An arginine, its long, positively charged side chain projecting from a helix, stands out among the prolines and leucines of this site on bacterial small ribosomal subunit protein bS18. The binder is an antibody Fv. Every structure and every shift in binding here comes from computation, not experiment.

Target: MQKKRKPRKLPPVKTNDPFVKAGTQPTYKQPEELAPYLSDRGKIMPKSRTGLTAKTQRRLAREVKRARHLALLPFVSGQR

Starting antibody: VH: EVQLLESGGDLIQPGGSLRLSCAASGVTLSKHMMSWVRQAPGKGLEWVSIIFGARYIKYADSVKGRFTISRDNSKNTLYLQMHSLRAEDTAVYYCARLLGSSGMDVWGKGTTVTVSS VL: DIVMTQSPSFLSASVGDRVTITCRASQGVGFVLAWYQQKPGKAPKLLIQAADTLQSGVPSRFSGSGSGTEFTLTISSLQPEDFATYYCQQGLRLPYTFGQGTKVEIK

The predicted pose of the binder on its target:
């Protein structure tokens, strides 16, 4: 696994965005739908890992910030 | 060591009430999403309720209006107050901590609720 | 509600066998899928989170794959302690839903 992120012509990564498929968007009002996209350290996973479209990824980031500000998500996920 | 221990399960008649407790050690409950999950005898797993923080609380439709999830931070204890119990509520009840990415990584050993006439 | 369907519901196998269990979601759940092991009289134990991420302390013979609507749990060489019931669970949308379970028994 030493050659990832090199310039090359690969097929586009298949999008597997459940929000797009359902016709919905990430929202701070449903923090349980945001939490799976956070790492053990509470960082938002990169788009290559989430499989979200660029639009959904940007919205996820904004809604996570809102949820944390409103105390609907912890600032550190998976903490003991 | 993170541990969850449920208690309060009992044999009760339909229409009765029970309060389940989930005492935690090695973890601060208020920092995590916590769930109740139940399992009827010989059956699969059914999510019941989730709580996070002071304000985020959700229920399965089958228990909405009858069950109330709560947390006492000073005792580091999660509760499930159950009213209007039905035979279909007969199950082992587990409390579980949600891991942020998809799953429940810590489970209690369960407490048994039996509702029979 | 997202319905989770496991296949097979029962599986008879010998120690050393490669075992594969499939889980299908009625709607796409991305990678937000967990696998649990449950032995009689015990609570479920988380094996795999996020479709493919092995939990600490879980033997490397367990692996998960898939995304969207189709997921697979694989045990590369079944051990005596692996005879149990296995559940998948989607964690993307409430209500959280579990598959009906796959009981792995001694052949």

Numbering runs sequentially along each chain. Antibody residues are marked heavy-chain or light-chain, and unmarked residues are the target's. Each candidate is built on, and compared with, the best design so far.

Q: What comes of tyrosine in place of heavy-chain Arg97, in CDR-H3, which grazes the target's Gln79 and Arg80?

A: The change is predicted to be harmless but no gain, and is set aside. Tyrosine makes no steady contact, suggesting that this position contributes little.

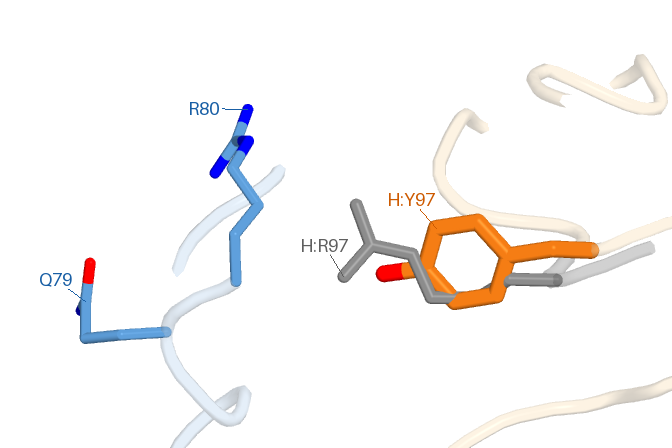
Tyrosine in place of heavy-chain Arg97 near Gln79 and Arg80, with the old side chain gray, the new orange and target residues blue. Each close-up shows one of several predicted models, with close polar atoms joined by dashes; only those that persist from model to model count as bonds in the text.

Q: How about isoleucine in place of light-chain Gly91, in CDR-L3, which brushes Glu32 and Pro36?

A: It comes out ahead in the prediction and is kept. Isoleucine only brushes Pro36, while heavy-chain Phe52 gains Ala35 and some packing elsewhere disappears. The benefit may be indirect, perhaps from a stiffer loop.

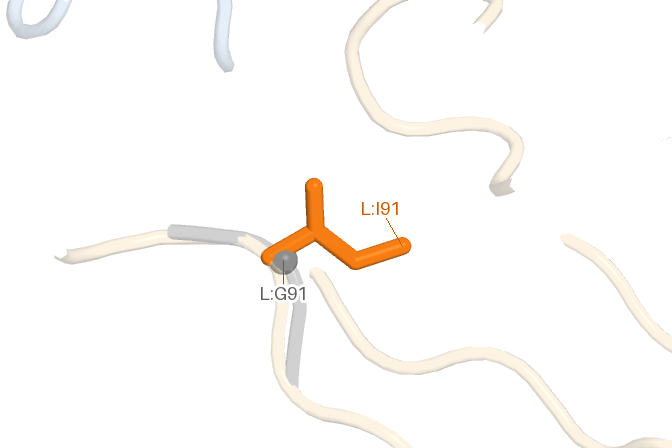
Isoleucine in place of light-chain Gly91, with the two designs superimposed.

Q: One candidate has aspartate in place of heavy-chain Lys31, which skims Pro74, Gly78 and Arg80; isoleucine in place of heavy-chain Met33, which rests on Ala35 and Pro74; and serine in place of light-chain Phe31, which lies against Met45, Arg49 and Thr50. How does it fare?

A: It is expected to be a much weaker binder. Aspartate makes only glancing contacts, isoleucine retains just Pro74, and serine holds nothing. The pose shifts, and light-chain Asp52 loses its salt bridge to Arg49. Lost packing is a plausible cause, though no single change can be blamed.

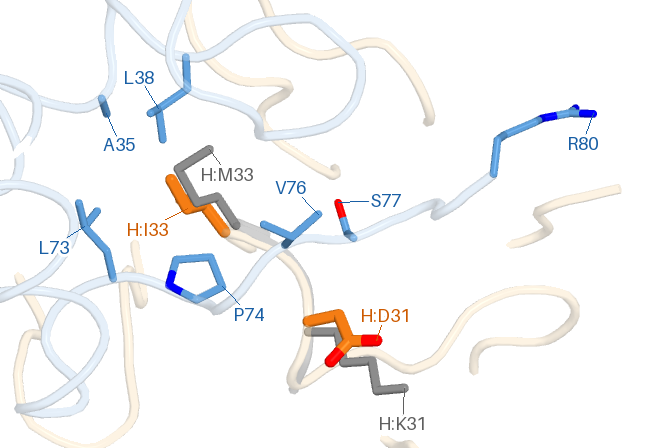
Aspartate and isoleucine in place of heavy-chain Lys31 and Met33, near Ala35, Pro74 and Ser77.

Q: What about alanine in place of light-chain Leu94, which leans on Glu32?

A: This is predicted to be very harmful. Alanine falls short of the target, and heavy-chain packing on Ala35 and Pro74 goes too. Leucine probably covers the glutamate's nonpolar stem and steadies neighboring contacts.

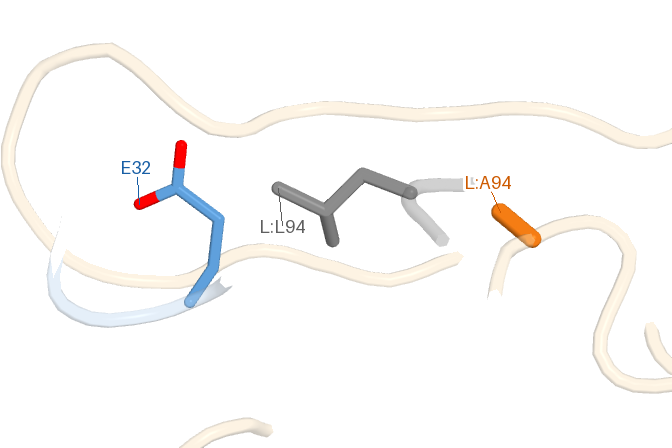
Alanine in place of light-chain Leu94, beside Glu32.

Q: Consider glutamine in place of heavy-chain Val27, which grazes Arg80; isoleucine in place of heavy-chain His32, which touches Arg80 and hydrogen-bonds to its backbone; and aspartate in place of light-chain Phe31, which covers Met45, Arg49 and Thr50. What follows?

A: The candidate ranks far lower, and the prediction cannot place it reliably. Aspartate would be a poor stand-in for a ring against methionine, but the changes cannot be separated.

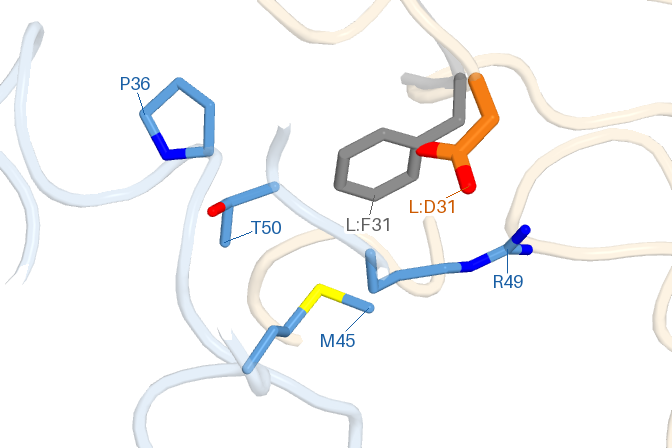
Aspartate in place of light-chain Phe31, overlaid on the earlier pose near Met45, Arg49 and Thr50.

Q: Take arginine in place of heavy-chain Lys31, which skims Pro74, Gly78 and Arg80; serine in place of heavy-chain Tyr56, which contacts Pro31 and Leu72 and hydrogen-bonds to Glu32; and alanine in place of heavy-chain Ser101, which hydrogen-bonds to Leu38's backbone. What is the result?

A: The trio is predicted to be helpful and is carried forward. Arginine brushes Pro74 and residues just beyond it. Serine sits against Leu72 and hydrogen-bonds to its backbone, while alanine keeps the backbone pairing with Leu38 and meets Met45. Small side chains may suit these close approaches, but none earns individual credit.

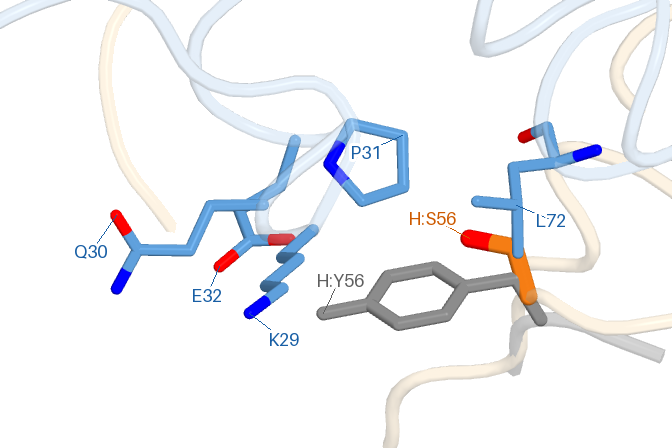
Serine in place of heavy-chain Tyr56, near Pro31, Glu32 and Leu72.

Q: In CDR-H2, heavy-chain Arg55 pairs its backbone with Ala71's. What does lysine in place of it do?

A: The candidate ranks level and is not kept. The hydrogen bond survives, as suits a contact that needs no particular side chain.

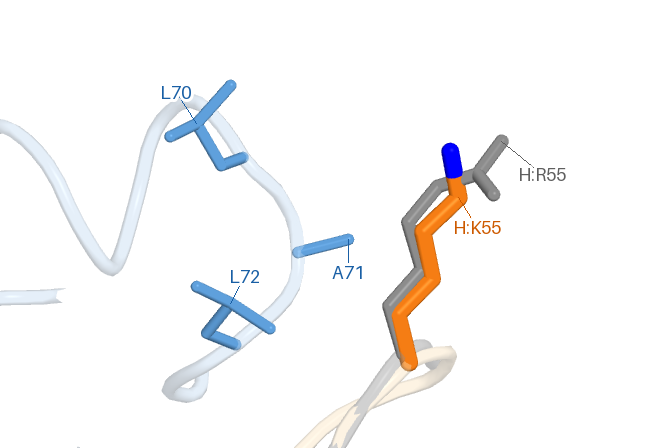
Lysine in place of heavy-chain Arg55, beside Leu70, Ala71 and Leu72.

Q: And arginine in place of heavy-chain Ser30, a CDR-H1 residue just within reach of Pro74?

A: Predicted binding hardly moves, so serine stays. Arginine also only grazes Pro74, apparently finding no partner for its charge.

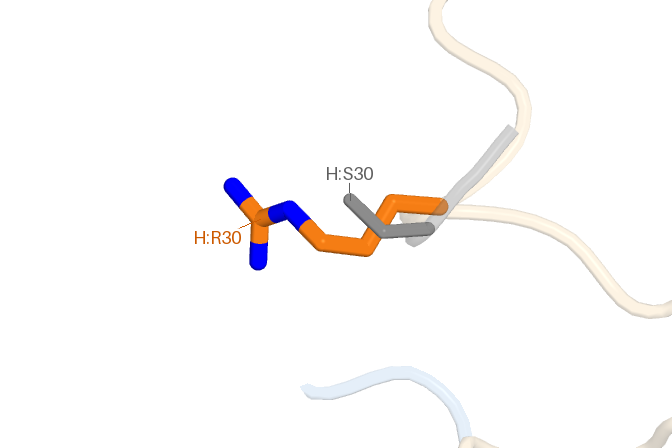
Arginine in place of heavy-chain Ser30.

Q: Suppose there is tyrosine in place of heavy-chain Arg31, which brushes Pro74, Val76, Ser77 and Gln79; isoleucine in place of heavy-chain Gly53, which skirts Ala71 through Leu73; and tryptophan in place of heavy-chain Leu99, which rests on Asp40. What happens?

A: The combination is expected to hurt badly, and no dependable pose emerges. The added bulk may crowd the interface, though where is unclear.

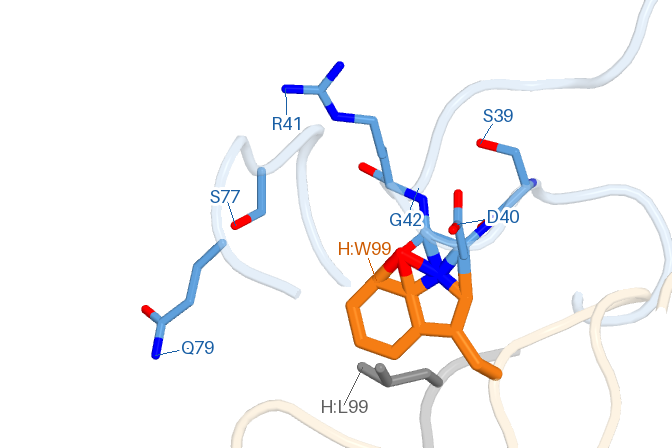
Tryptophan in place of heavy-chain Leu99, near Ser39, Asp40 and Arg41.

Q: What of glutamine in place of heavy-chain Ser30, at the edge of Pro74?

A: It comes out even in the prediction and is dropped. Glutamine has no lasting contact, consistent with a peripheral position.

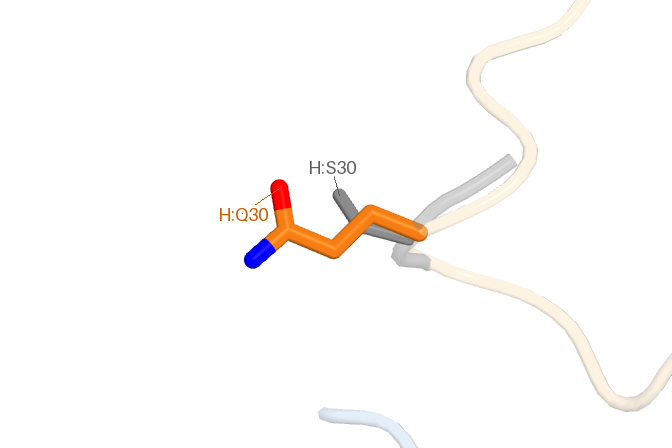
Glutamine in place of heavy-chain Ser30.

Q: Heavy-chain Ala54 also shares a backbone hydrogen bond with Ala71. How does asparagine in place of it do?

A: It ranks about the same, and alanine remains. The bond persists, and new CDR-H1 contacts with Gln79 and Arg80 bring no evident benefit.

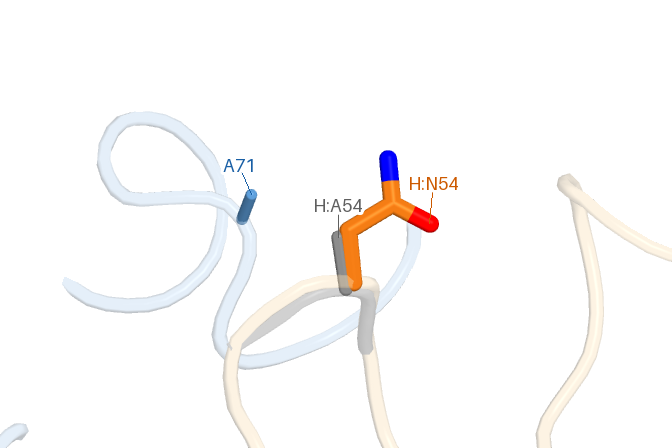
Asparagine in place of heavy-chain Ala54, beside Ala71.

Q: What about isoleucine in place of heavy-chain Ala54, at that same backbone pairing?

A: This is predicted to be harmless, without earning a place. Isoleucine keeps the bond and adds packing on Ala71, but heavy-chain Arg55 loses its own bond there, possibly cancelling the gain.

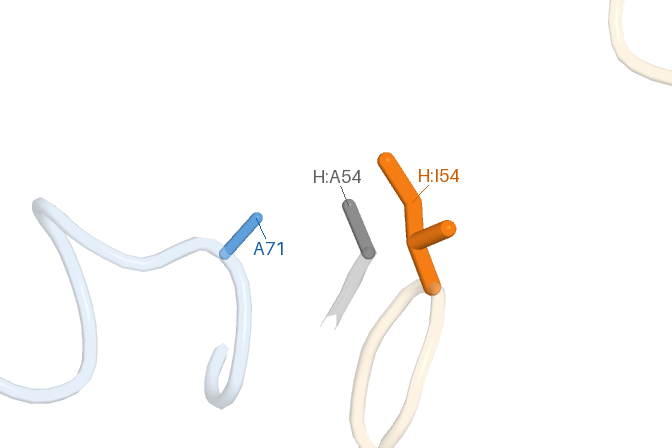
Isoleucine in place of heavy-chain Ala54, beside Ala71.

Q: How does arginine in place of heavy-chain Ser56, which touches Leu72 and hydrogen-bonds to its backbone, perform?

A: Expected binding is about unchanged, so serine is retained. Arginine lies against Pro31 and Leu72 and forms a salt bridge with Glu32, but gives up the bond to the backbone, seemingly an even trade.

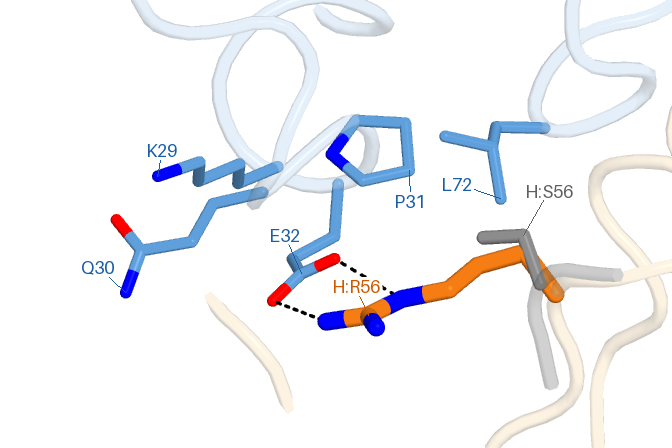
Arginine in place of heavy-chain Ser56, near Pro31, Glu32 and Leu72.

Q: A candidate combines asparagine in place of heavy-chain Lys58, which grazes Glu32; tyrosine in place of heavy-chain Arg97, which grazes Arg80; and serine in place of light-chain Phe31, which presses on Met45 and Arg49. Where does it land?

A: It comes out far behind in the prediction. Asparagine and serine hold nothing, and tyrosine still grazes Arg80. The backbone pairing with Leu38 disappears, as do the light-chain bonds to Arg49. The tyrosine was harmless alone earlier, so suspicion falls on the lost ring, though that change is never isolated.

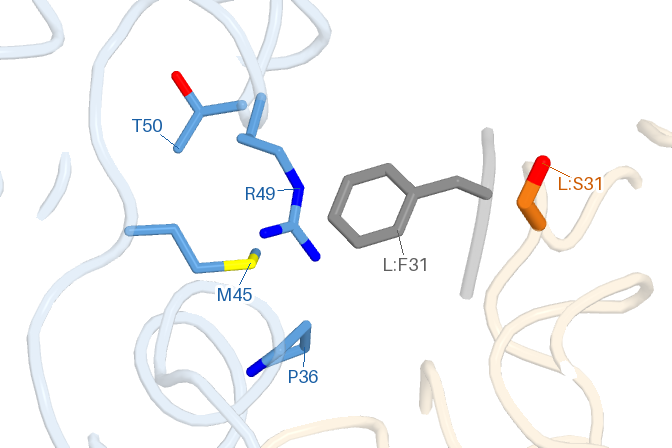
Serine in place of light-chain Phe31, near Met45, Arg49 and Thr50.

Q: What does valine in place of heavy-chain Gly53, lying lightly along Ala71 through Leu73, do?

A: It is expected to hurt greatly. Valine meets Leu73 and Pro74, and other contacts appear, but heavy-chain Met33 loses Pro74 and heavy-chain Phe52 loses Ala35 and Leu73. A branched side chain probably wedges these neighbors away, which would also fit the candidate with isoleucine here.

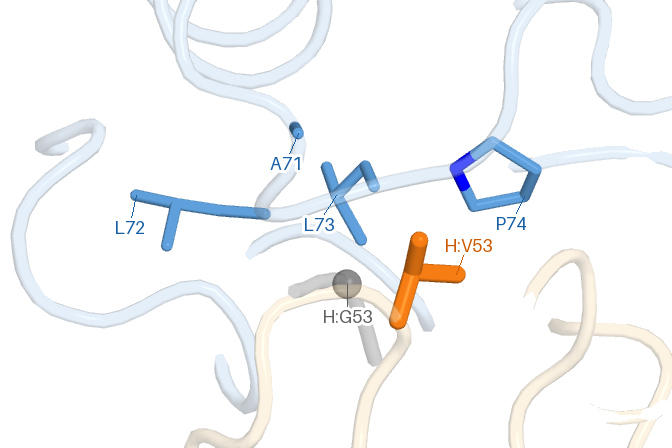
Valine in place of heavy-chain Gly53, near Leu72, Leu73 and Pro74.

Q: And phenylalanine in place of light-chain Leu92, a CDR-L3 residue resting on Pro36?

A: This is expected to be a stronger binder and becomes the best design so far. The ring settles on Pro18 instead, probably benefiting from the way aromatic faces stack against proline.

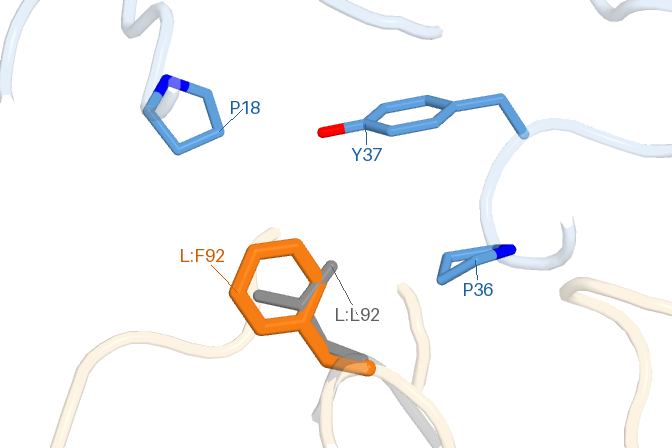
Phenylalanine in place of light-chain Leu92, near Pro18, Pro36 and Tyr37.

Q: What comes of tyrosine in place of light-chain Ala50, in CDR-L2, whose backbone hydrogen-bonds to Arg49?

A: The candidate ranks level and is set aside. Tyrosine covers Met45 and Arg49 and hydrogen-bonds to the latter's backbone. However, light-chain Phe31 moves to Val13 and light-chain Asp52 loses its salt bridge, so one ring seems merely to displace another.

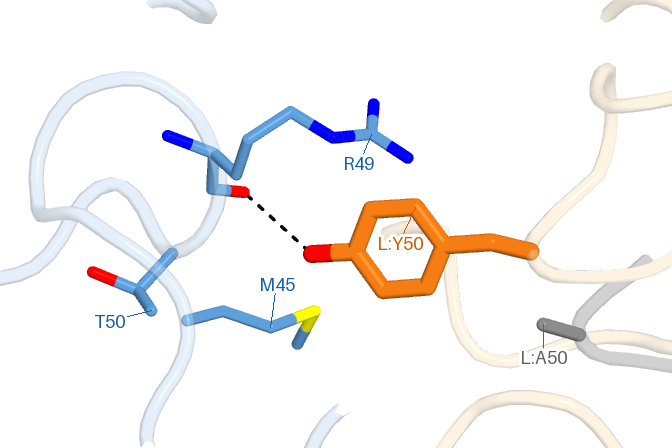
Tyrosine in place of light-chain Ala50, near Met45, Arg49 and Thr50.

Q: How about lysine in place of heavy-chain Ser30, on the fringe of Pro74?

A: It is predicted to make little difference and is not adopted. Lysine only skims Pro74, again suggesting a position outside the working interface.

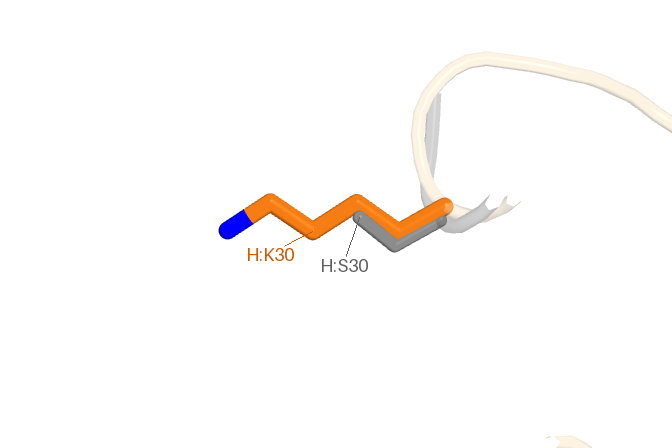
Lysine in place of heavy-chain Ser30.

The best design overall carries heavy-chain Arg31, Ser56 and Ala101 with light-chain Ile91 and Phe92. It ranks far higher than the start, and its predicted interface is moderately confident.

Final antibody: VH: EVQLLESGGDLIQPGGSLRLSCAASGVTLSRHMMSWVRQAPGKGLEWVSIIFGARSIKYADSVKGRFTISRDNSKNTLYLQMHSLRAEDTAVYYCARLLGASGMDVWGKGTTVTVSS VL: DIVMTQSPSFLSASVGDRVTITCRASQGVGFVLAWYQQKPGKAPKLLIQAADTLQSGVPSRFSGSGSGTEFTLTISSLQPEDFATYYCQQIFRLPYTFGQGTKVEIK

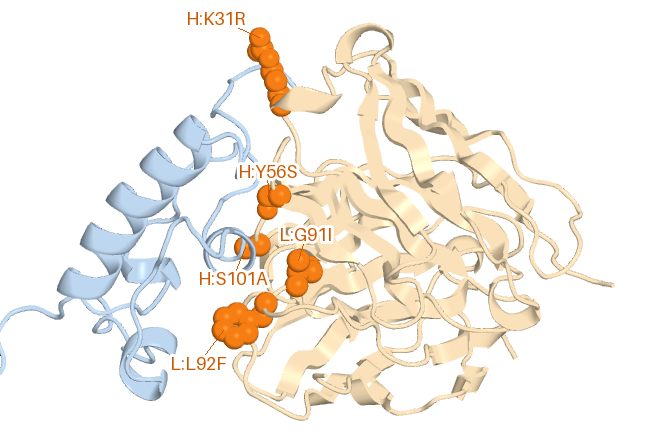
The final complex, with the target pale blue, the antibody pale orange and changed side chains as orange spheres.

For this target, the predictions favor broad nonpolar contacts: light-chain Phe92 on Pro18, light-chain Leu94 on Glu32, and heavy-chain Met33 and Phe52 around Ala35, Leu73 and Pro74. They also favor a ring over Met45 and Arg49, supplied by light-chain Phe31, with acidic light-chain Asp52 answering the arginine's charge. Light-chain Ile91 is preferred to glycine despite scant contact.

Backbone pairing completes the modelled interface, joining heavy-chain Ala54 and Arg55 to Ala71 and heavy-chain Ala101 to Leu38. Heavy-chain positions 30, 54, 55, 56 and 97 tolerate the single changes tried without predicted gain. The things to avoid are branched bulk at heavy-chain Gly53, trimming light-chain Leu94 and, on less direct evidence, a small polar residue in place of light-chain Phe31.